# Mutations at a nanobody's interface with a large polyvalent protein associated domain

The target is the large polyvalent protein associated domain-containing protein.

Target sequence: MAYMNKEKKAKIVEAVKAVLPKGWKATFAIRHYSTIVCTIRSGPFDLVSKMDHKSVKEGYPDGFTYININHYHAHTYSSDKEFTATLEKIINALNTDNYDRSDIMTDYFNVGHYIDLQFGSWDKPFKNSAA

Starting nanobody, numbered sequentially along the chain: QVQLVESGGGSVQAGGSLRLSCAASGSLSNIYMMGWFRQAPGKEREGVAALEVRSGETYYADSVKGRFTVSLDNAKNTVYLQMNSLKPEDTALYYCAAFRVLRGRGGPIILPAYWGQGTQVTVSA

Predicted structure:
């Protein structure tokens, strides 16, 4: 059964902070006692330009950006290799202690927690801090 | 193309109520979510309330939860914002927005592709 609490969150937050690039700012929340929510609030880059969605560049007159990342398919969003590598590092950190707690010497199975990774939120956009 | 037209703004005393309307027209088949945003002078635009068109699921900013209600009339393609217990800090230009899903080489992106011109709400003490 998926499970998340303040102690597990604290370990995950420490791990994510260790891999966040300079100038990237994130917030963390627990949802439904089962999910870690990581919101990248800001960073020194144009998020839309990192995405392989050409038409989206013309659809944001005010720069409002909110993008949910499917963490199982993080490599599909951008041809920017550094950005993709950063996403994968963040996802690995969000998976801290999320592996099956099965003892390698026993047949005990335990499911970790859910992950929700997003840039901005529906009500507050991602902010390009270099703009 | 999608056109959004807001109405229902005005001036009201603190504690009062207003109902905003947003009539949508045009090619609506790809609209994922519709919602209300607001912007006060010198502040960033922020989301207020939103509704997923297909599921009916609603979302609210913490500052308006319990006071505002978003709803959709599918027959009229109109989204409403019922604003109760209004406060001076609710004073802002209110925009209707429609989100669509864009697909490309990467994974899908949801963005507010269409905006109305806004309707002013002013709440006096």
């Amino acid at each position: 059964m998926a499970y998340m609490n303040k102690e597990k969150k604290a370990k995950i937050v420490e791990a994510v902070k260790a891999v966040l690039p300079k100038g990237w700012k994130a917030t963390f929340a627990i949802r439904h006692y089962s999910t870690i929510v990581c919101t990248i609030r800001s960073g020194p880059f144009d998020l839309v330009s990192k995405m392989d969605h050409k038409s989206v560049k013309e659809g944001y007159p005010d720069g409002f950006t909110y993008i949910n990342i499917n963490h199982y398919h993080a490599h599909t969003y951008s041809s920017d290799k550094e950005f993709t590598a950063t996403l994968e590092k963040i996802i690995n950190a969000l998976n801290t202690d999320n592996y099956d707690r099965s003892d390698i010497m026993t047949d005990y199975f335990n499911v970790g927690h859910y992950i929700d990774l997003q840039f901005g939120s529906w009500d507050k956009p991602f902010k390009n801090s270099a703009a | 193309q999608v056109q959004l037209v807001e109405s229902g703004g005005g001036s009201v005393q603190a504690g009062g109520s207003l109902r905003l309307s947003c009539a949508a027209s045009g090619s609506l088949s790809n609209i994922y979510m519709m919602g209300w945003f607001r912007q006060a002078p010198g502040k960033e635009r922020e989301g207020v309330a939103a509704l997923e068109v297909r599921s009916g699921e609603t979302y609210y900013a913490d500052s308006v939860k319990g006071r505002f209600t978003v709803s959709l009339d599918n027959a009229k393609n109109t989204v409403y914002l019922q604003m109760n217990s209004l406060k001076p800090e609710d004073t802002a230009l209110y925009y209707c927005a429609a989100f669509r899903v864009l697909r490309g080489r990467g994974g899908p992106i949801i963005l507010p592709a269409y905006w109305g011109q806004g309707t002013q709400v002013t709440v006096s003490a």

All structures and binding effects described here are computed, not measured.

## CDR2 and the target's Trp122

Y59F leaves the binder's predicted hold on the target about as it was. The binder's Tyr59 rests against the target's Trp122, and Phe59 does the same, suggesting that the hydroxyl adds little. The starting design remains the reference, meaning the best design so far, on which each step builds and which only an improvement replaces.

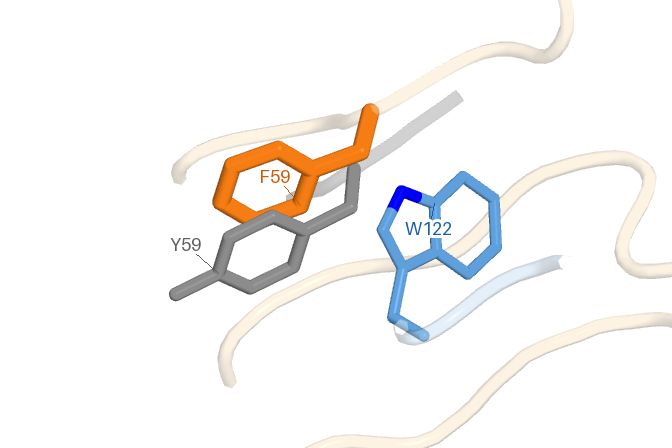
Y59F beside the target's Trp122, with the old side chain in gray, the new one in orange and the target in blue. These views use one predicted model apiece and draw its polar contacts as dashes; only those that persist from model to model count as bonds in the text.

Applied to this binder, A50F is predicted to be highly detrimental to binding. The binder's Ala50 also touches the target's Trp122, and with phenylalanine the complex cannot be modelled reliably. A space that suits a methyl group probably has no room for a ring.

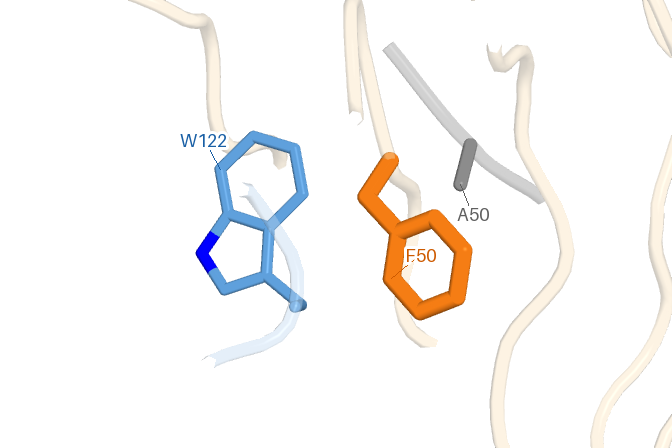
A50F beside the target's Trp122.

## CDR3 side chains facing the target

After A113K, the binder is expected to bind as before. Alanine and lysine both only graze the target's Gly59, which fits a peripheral position where a long, charged side chain can reach solvent. Ala113 stays.

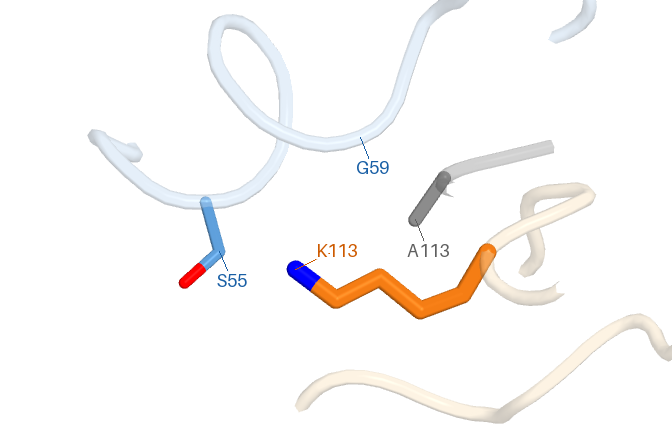
A113K near the target's Ser55 and Gly59.

I109V/L111R leaves the predicted hold looser than that of the reference. The binder's Ile109 originally meets the target's Ile67, and its Leu111 lies against the target's Val56, Gly59 and Tyr60. The variant has no dependable placement. Shortening one hydrophobic side chain or giving the other a charge could each disturb this packing, and this step cannot separate them.

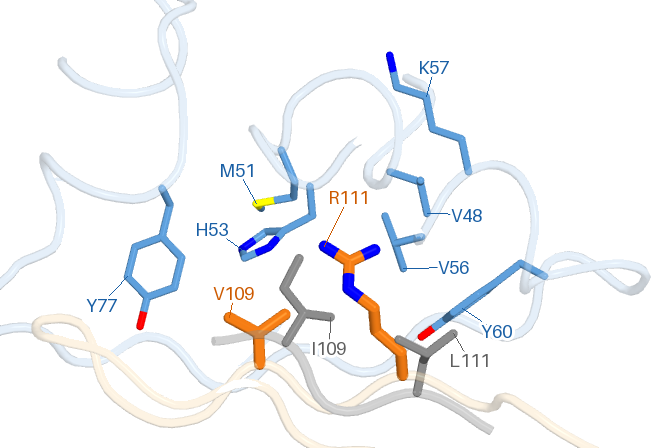
I109V/L111R overlaid on the earlier pose, among target residues including Met51, Val56, Tyr60 and Tyr77.

F99L is predicted to be detrimental to binding. The binder's Phe99 only brushes the target's Trp122, and the position of the leucine variant is uncertain, so the contacts do not explain the loss. The ring may help support the shape of CDR3.

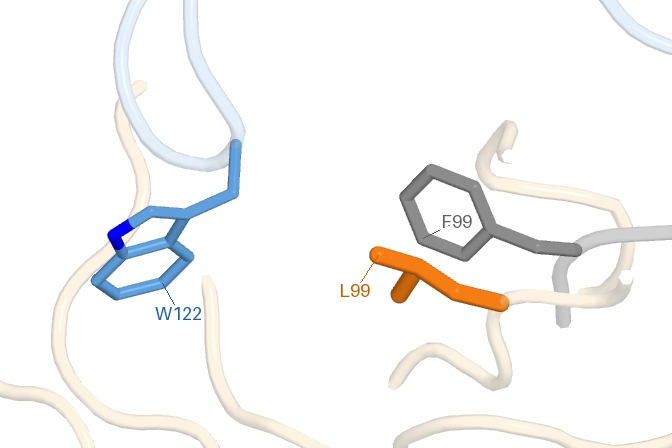
F99L near the target's Trp122.

After L102R, the binder is predicted to bind much more loosely. Its Leu102 makes only glancing contact with the target's His53, Ser55 and Val56, and no trustworthy complex emerges with arginine. Such light contacts hardly account for the effect, though a buried charge or a distorted loop might.

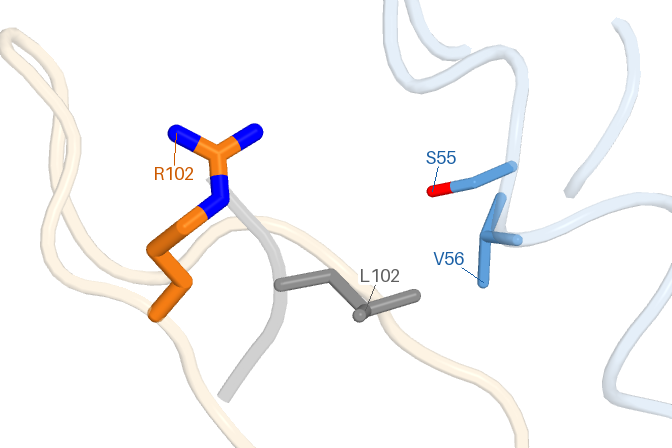
L102R overlaid on the earlier pose, beside the target's Ser55 and Val56.

## The middle of CDR3

R103V leaves the modelled hold essentially unchanged. Either side chain just skims the target's His53, so the charge seems to contribute little here. The reference keeps Arg103.

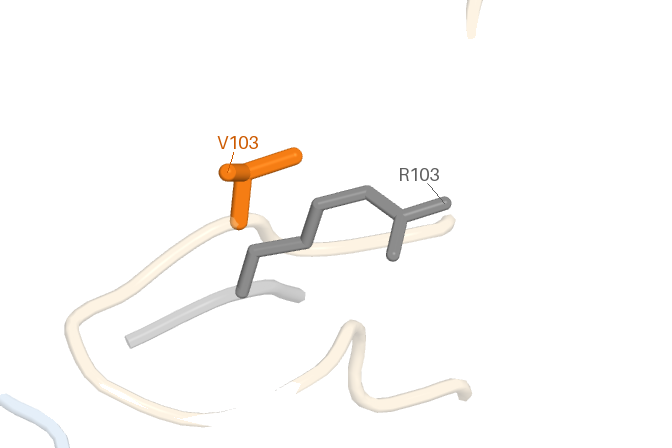
R103V with the old binder overlaid on the new pose and no target residue close enough to draw.

Applied to the reference, G104V is predicted to be beneficial for binding. The binder's Gly104 has no consistent partner, whereas Val104 packs against the target's His53. The backbone of the binder's Gly106 also gains hydrogen bonds to the target's Asn70 and Thr76, and the binder's Glu44 settles against the target's Lys127. Valine plausibly adds nonpolar surface while restricting a flexible loop. This variant becomes the reference.

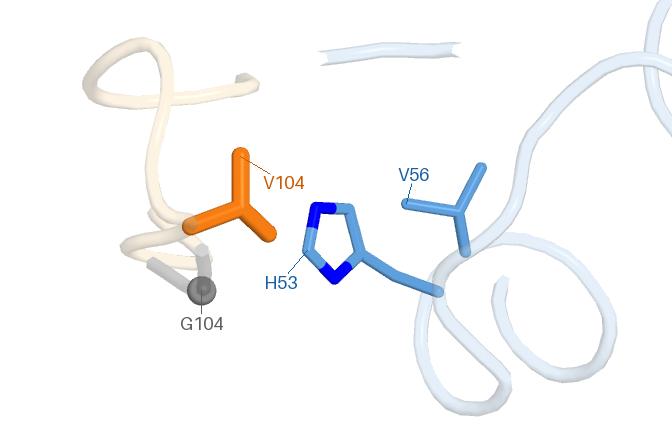
G104V beside the target's His53 and Val56, with the old binder overlaid on the new pose.

After P108D, the binder is expected to bind more loosely. The backbone of its Pro108 forms a hydrogen bond to the target's Asn68, which Asp108 scarcely reaches, and the binder's Trp115 loses contact with the target's Asp62. In this version of the loop, the rigidity of proline may help position the backbone. The mutation is set aside.

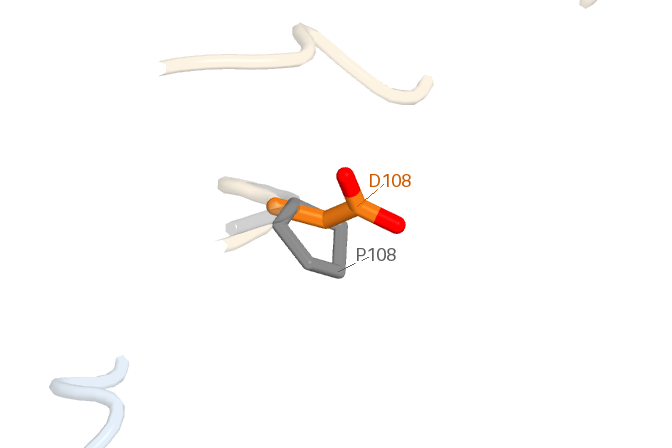
P108D, with no target residue near enough to be shown.

G106Y/I110L leaves the predicted hold far looser. Both positions form backbone hydrogen bonds in the reference, Gly106 to the target's Asn70 and Thr76, and Ile110 to the target's Asn68. The variant cannot be placed with confidence. Tyrosine may not fit where glycine approaches so closely, but a contribution from I110L cannot be excluded.

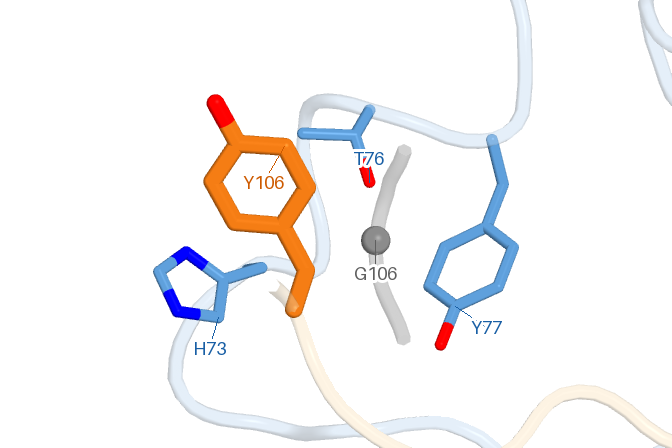
G106Y overlaid on the earlier pose, near the target's His73, Thr76 and Tyr77.

## The target's aromatic surfaces

Y59V/F99I is predicted to be strongly detrimental to binding. In the reference, the binder's Tyr59 lies against the target's Trp122, and its Phe99 against the target's Tyr66. With both rings gone, the binding geometry is unresolved. Small branched side chains probably cover these flat partners poorly, which agrees with the Y59F and F99L results, although the share of each mutation is unknown.

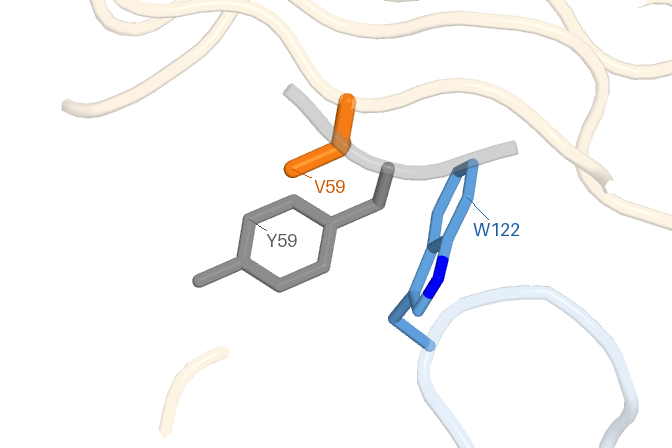
Y59V beside the target's Trp122.

After P108Q/L111R, binding is predicted to be much weaker. The mutations replace the proline that bonds to the target's Asn68 and the leucine that sits against the target's Gly59 and Tyr60. No reliable structure shows what takes the place of these contacts. A more flexible backbone and poorer hydrophobic packing could both contribute, and the reference still carries only G104V.

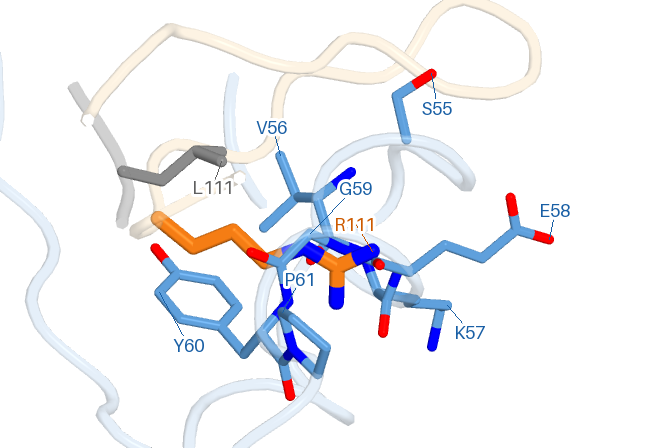
L111R overlaid on the earlier pose, along the target's stretch from Ser55 to Pro61.

## CDR3 along the target's His53, Tyr60 and Tyr77

R105P leaves the predicted hold tighter than that of the reference. The binder's Arg105 only grazes the target's His53 and Thr76, while Pro105 packs against that histidine. A compact ring probably fits better here and may stiffen the loop. The hydrogen bond from the binder's Pro108 to the target's Asn68 disappears, so that bond seems dispensable. G104V/R105P becomes the reference.

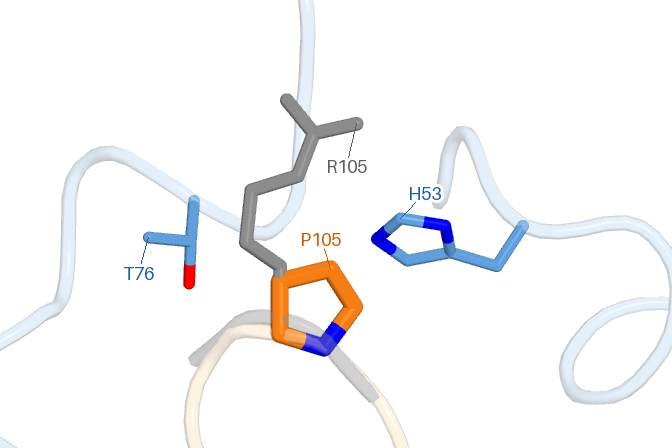
R105P beside the target's His53 and Thr76.

Applied alone, L111R is predicted to be detrimental to binding. Arginine keeps the contacts of leucine with the target's Gly59 and Tyr60 and adds a hydrogen bond to the backbone of that glycine, and further hydrogen bonds appear elsewhere. However, the binder's Arg45 loses its salt bridge with the target's Asp62, and its Pro112 no longer rests on the target's Tyr60. The new bonds apparently do not repay these losses or the cost of placing a charge there, and Leu111 stays.

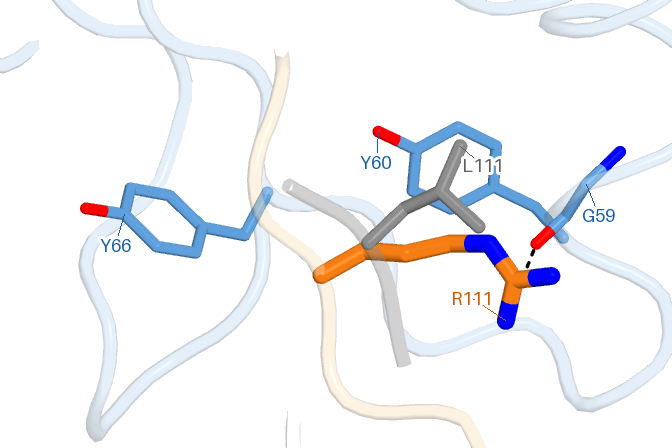
L111R with the target's Gly59, Tyr60 and Tyr66.

After I109V, the binder is expected to bind as before. Its Ile109 packs against the target's Tyr77, whereas the shorter valine only brushes the target's Val56, Asn68 and Tyr77. A backbone hydrogen bond from the binder's Ile110 to the target's Asn68 may compensate. Ile109 is retained. These two single mutations point to L111R as the likelier cause of the I109V/L111R result, though the reference has since changed.

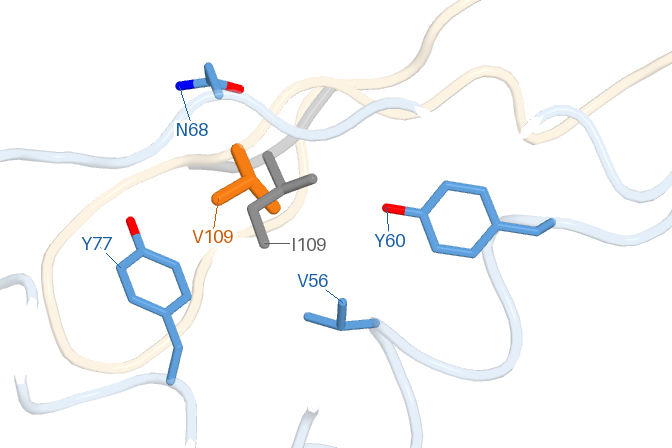
I109V among the target's Val56, Tyr60, Asn68 and Tyr77.

## Position 50 of CDR2

A50F, repeated on the current reference, leaves the predicted hold far looser. The binder's Ala50 still sits against the target's Trp122, and the phenylalanine variant again lacks a credible bound arrangement. The apparent size limit thus persists despite the changes in CDR3.

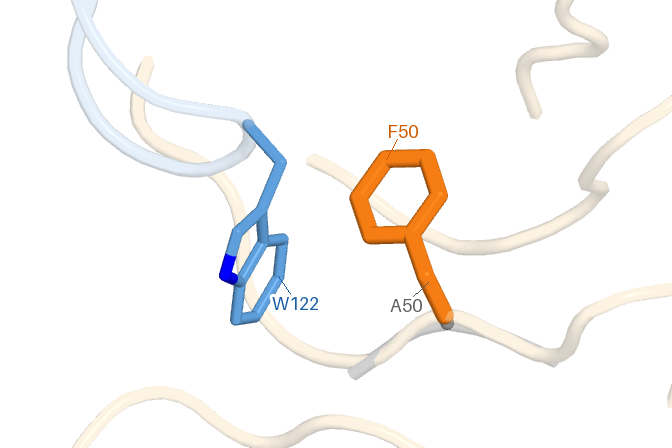
A50F next to the target's Trp122.

## CDR3 and the target strand around Asn68

G107A/P108D is predicted to be beneficial for binding. Neither original residue has a steady contact in the reference. Now the binder's Ala107 packs against the target's Ile69 and Tyr77, and its Asp108 pairs backbone to backbone with the target's Asn68. Alanine supplies a methyl group for a nonpolar patch, and aspartate has the backbone NH that proline lacks, which may ease pairing with the strand.

The binder also shifts on the target. Its Met33 and Phe99 gain packing against the target's Trp122 and Phe64, respectively, and its Glu57 forms a hydrogen bond to the target's His32. In exchange, its framework residues Phe37, Arg45 and Gly47 lose their respective contacts with the target's Phe64, Asp62 and Asp123. P108D alone weakens predicted binding in an earlier reference, so its effect may depend on its neighbours, and neither mutation can be credited separately. Both are carried into the new reference.

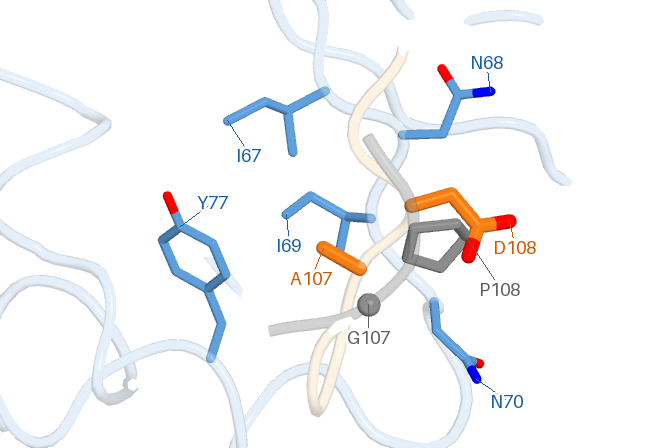
G107A/P108D beside the target's Ile67 to Asn70 and Tyr77, with the old binder overlaid on the new pose.

After A107L/P112I, the binder is predicted to bind more loosely. Its Leu107 keeps the contacts of alanine and also reaches the target's Met51 and Ile67. However, where the binder's Pro112 packs against the target's Phe64, Ile112 merely grazes the target's Thr65. The binder's Phe99 trades the target's Phe64 for Trp122, while its Pro105 and Ile109 lose the target's Thr76 and Met51, respectively. Either the bulk of leucine or the loss of proline could displace the loop, and neither mutation is kept.

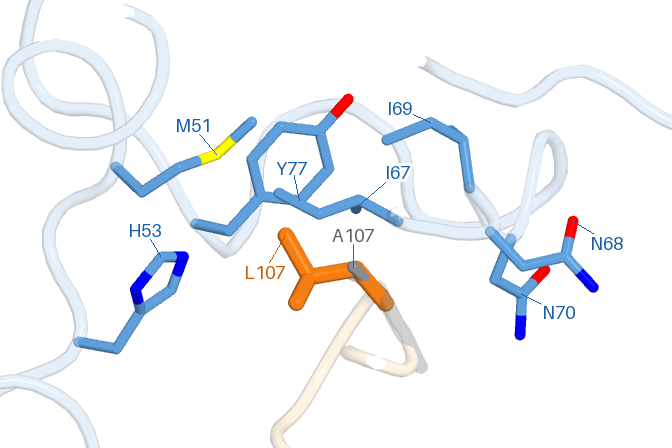
A107L among target residues including Met51, Ile67, Ile69 and Tyr77.

## The whole interface

The best design carries G104V/R105P/G107A/P108D. Its interface is modelled with confidence, and it is predicted to bind far better than the starting nanobody.

Final sequence: QVQLVESGGGSVQAGGSLRLSCAASGSLSNIYMMGWFRQAPGKEREGVAALEVRSGETYYADSVKGRFTVSLDNAKNTVYLQMNSLKPEDTALYYCAAFRVLRVPGADIILPAYWGQGTQVTVSA

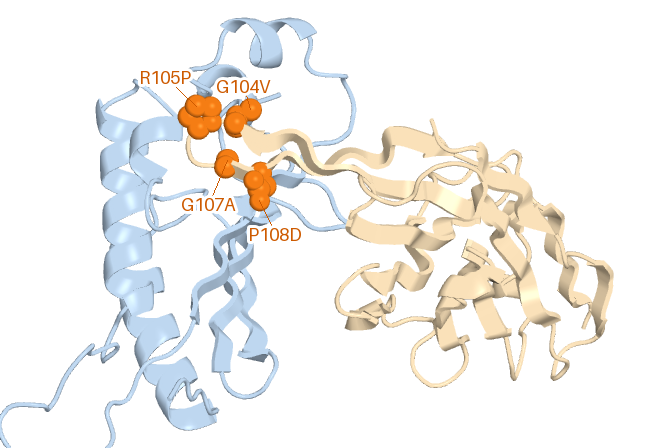
The final complex, with the target in pale blue, the binder in pale orange and the side chains that differ from the start as orange spheres.

The predictions favor a CDR3 whose backbone runs along the target's strand, with the binder's Gly106, Asp108 and Ile110 hydrogen-bonded to the backbone of the target's Asn70, Asn68 and Tyr66, respectively. Compact nonpolar side chains accompany this pairing: Val104 against the target's His53 and Val56, Pro105 against its Thr76, and Ala107 against its Ile69 and Tyr77. Aspartate at binder position 108 is supported only alongside Pro105 and Ala107.

Further along the binder, the predictions favor isoleucine or valine at 109, leucine at 111 against the target's Tyr60 and Pro61, and proline at 112, which joins phenylalanine at 99 against the target's Phe64. Around the target's Trp122, which the binder's Met33 and Phe37 also touch, they favor a small residue at 50 and probably an aromatic one at 59. Binder positions 103 and 113 tolerate the substitutions tried.

The predictions argue against a bulky ring at binder position 50, arginine at 102 or 111, and loss of the ring at 99. Tyrosine at 106, leucine at 107 and isoleucine at 112 are also suspect, though each is tested only in a pair. Overall, they favor small nonpolar additions at underused CDR3 positions over larger side chains that gain local contacts at the expense of packing elsewhere.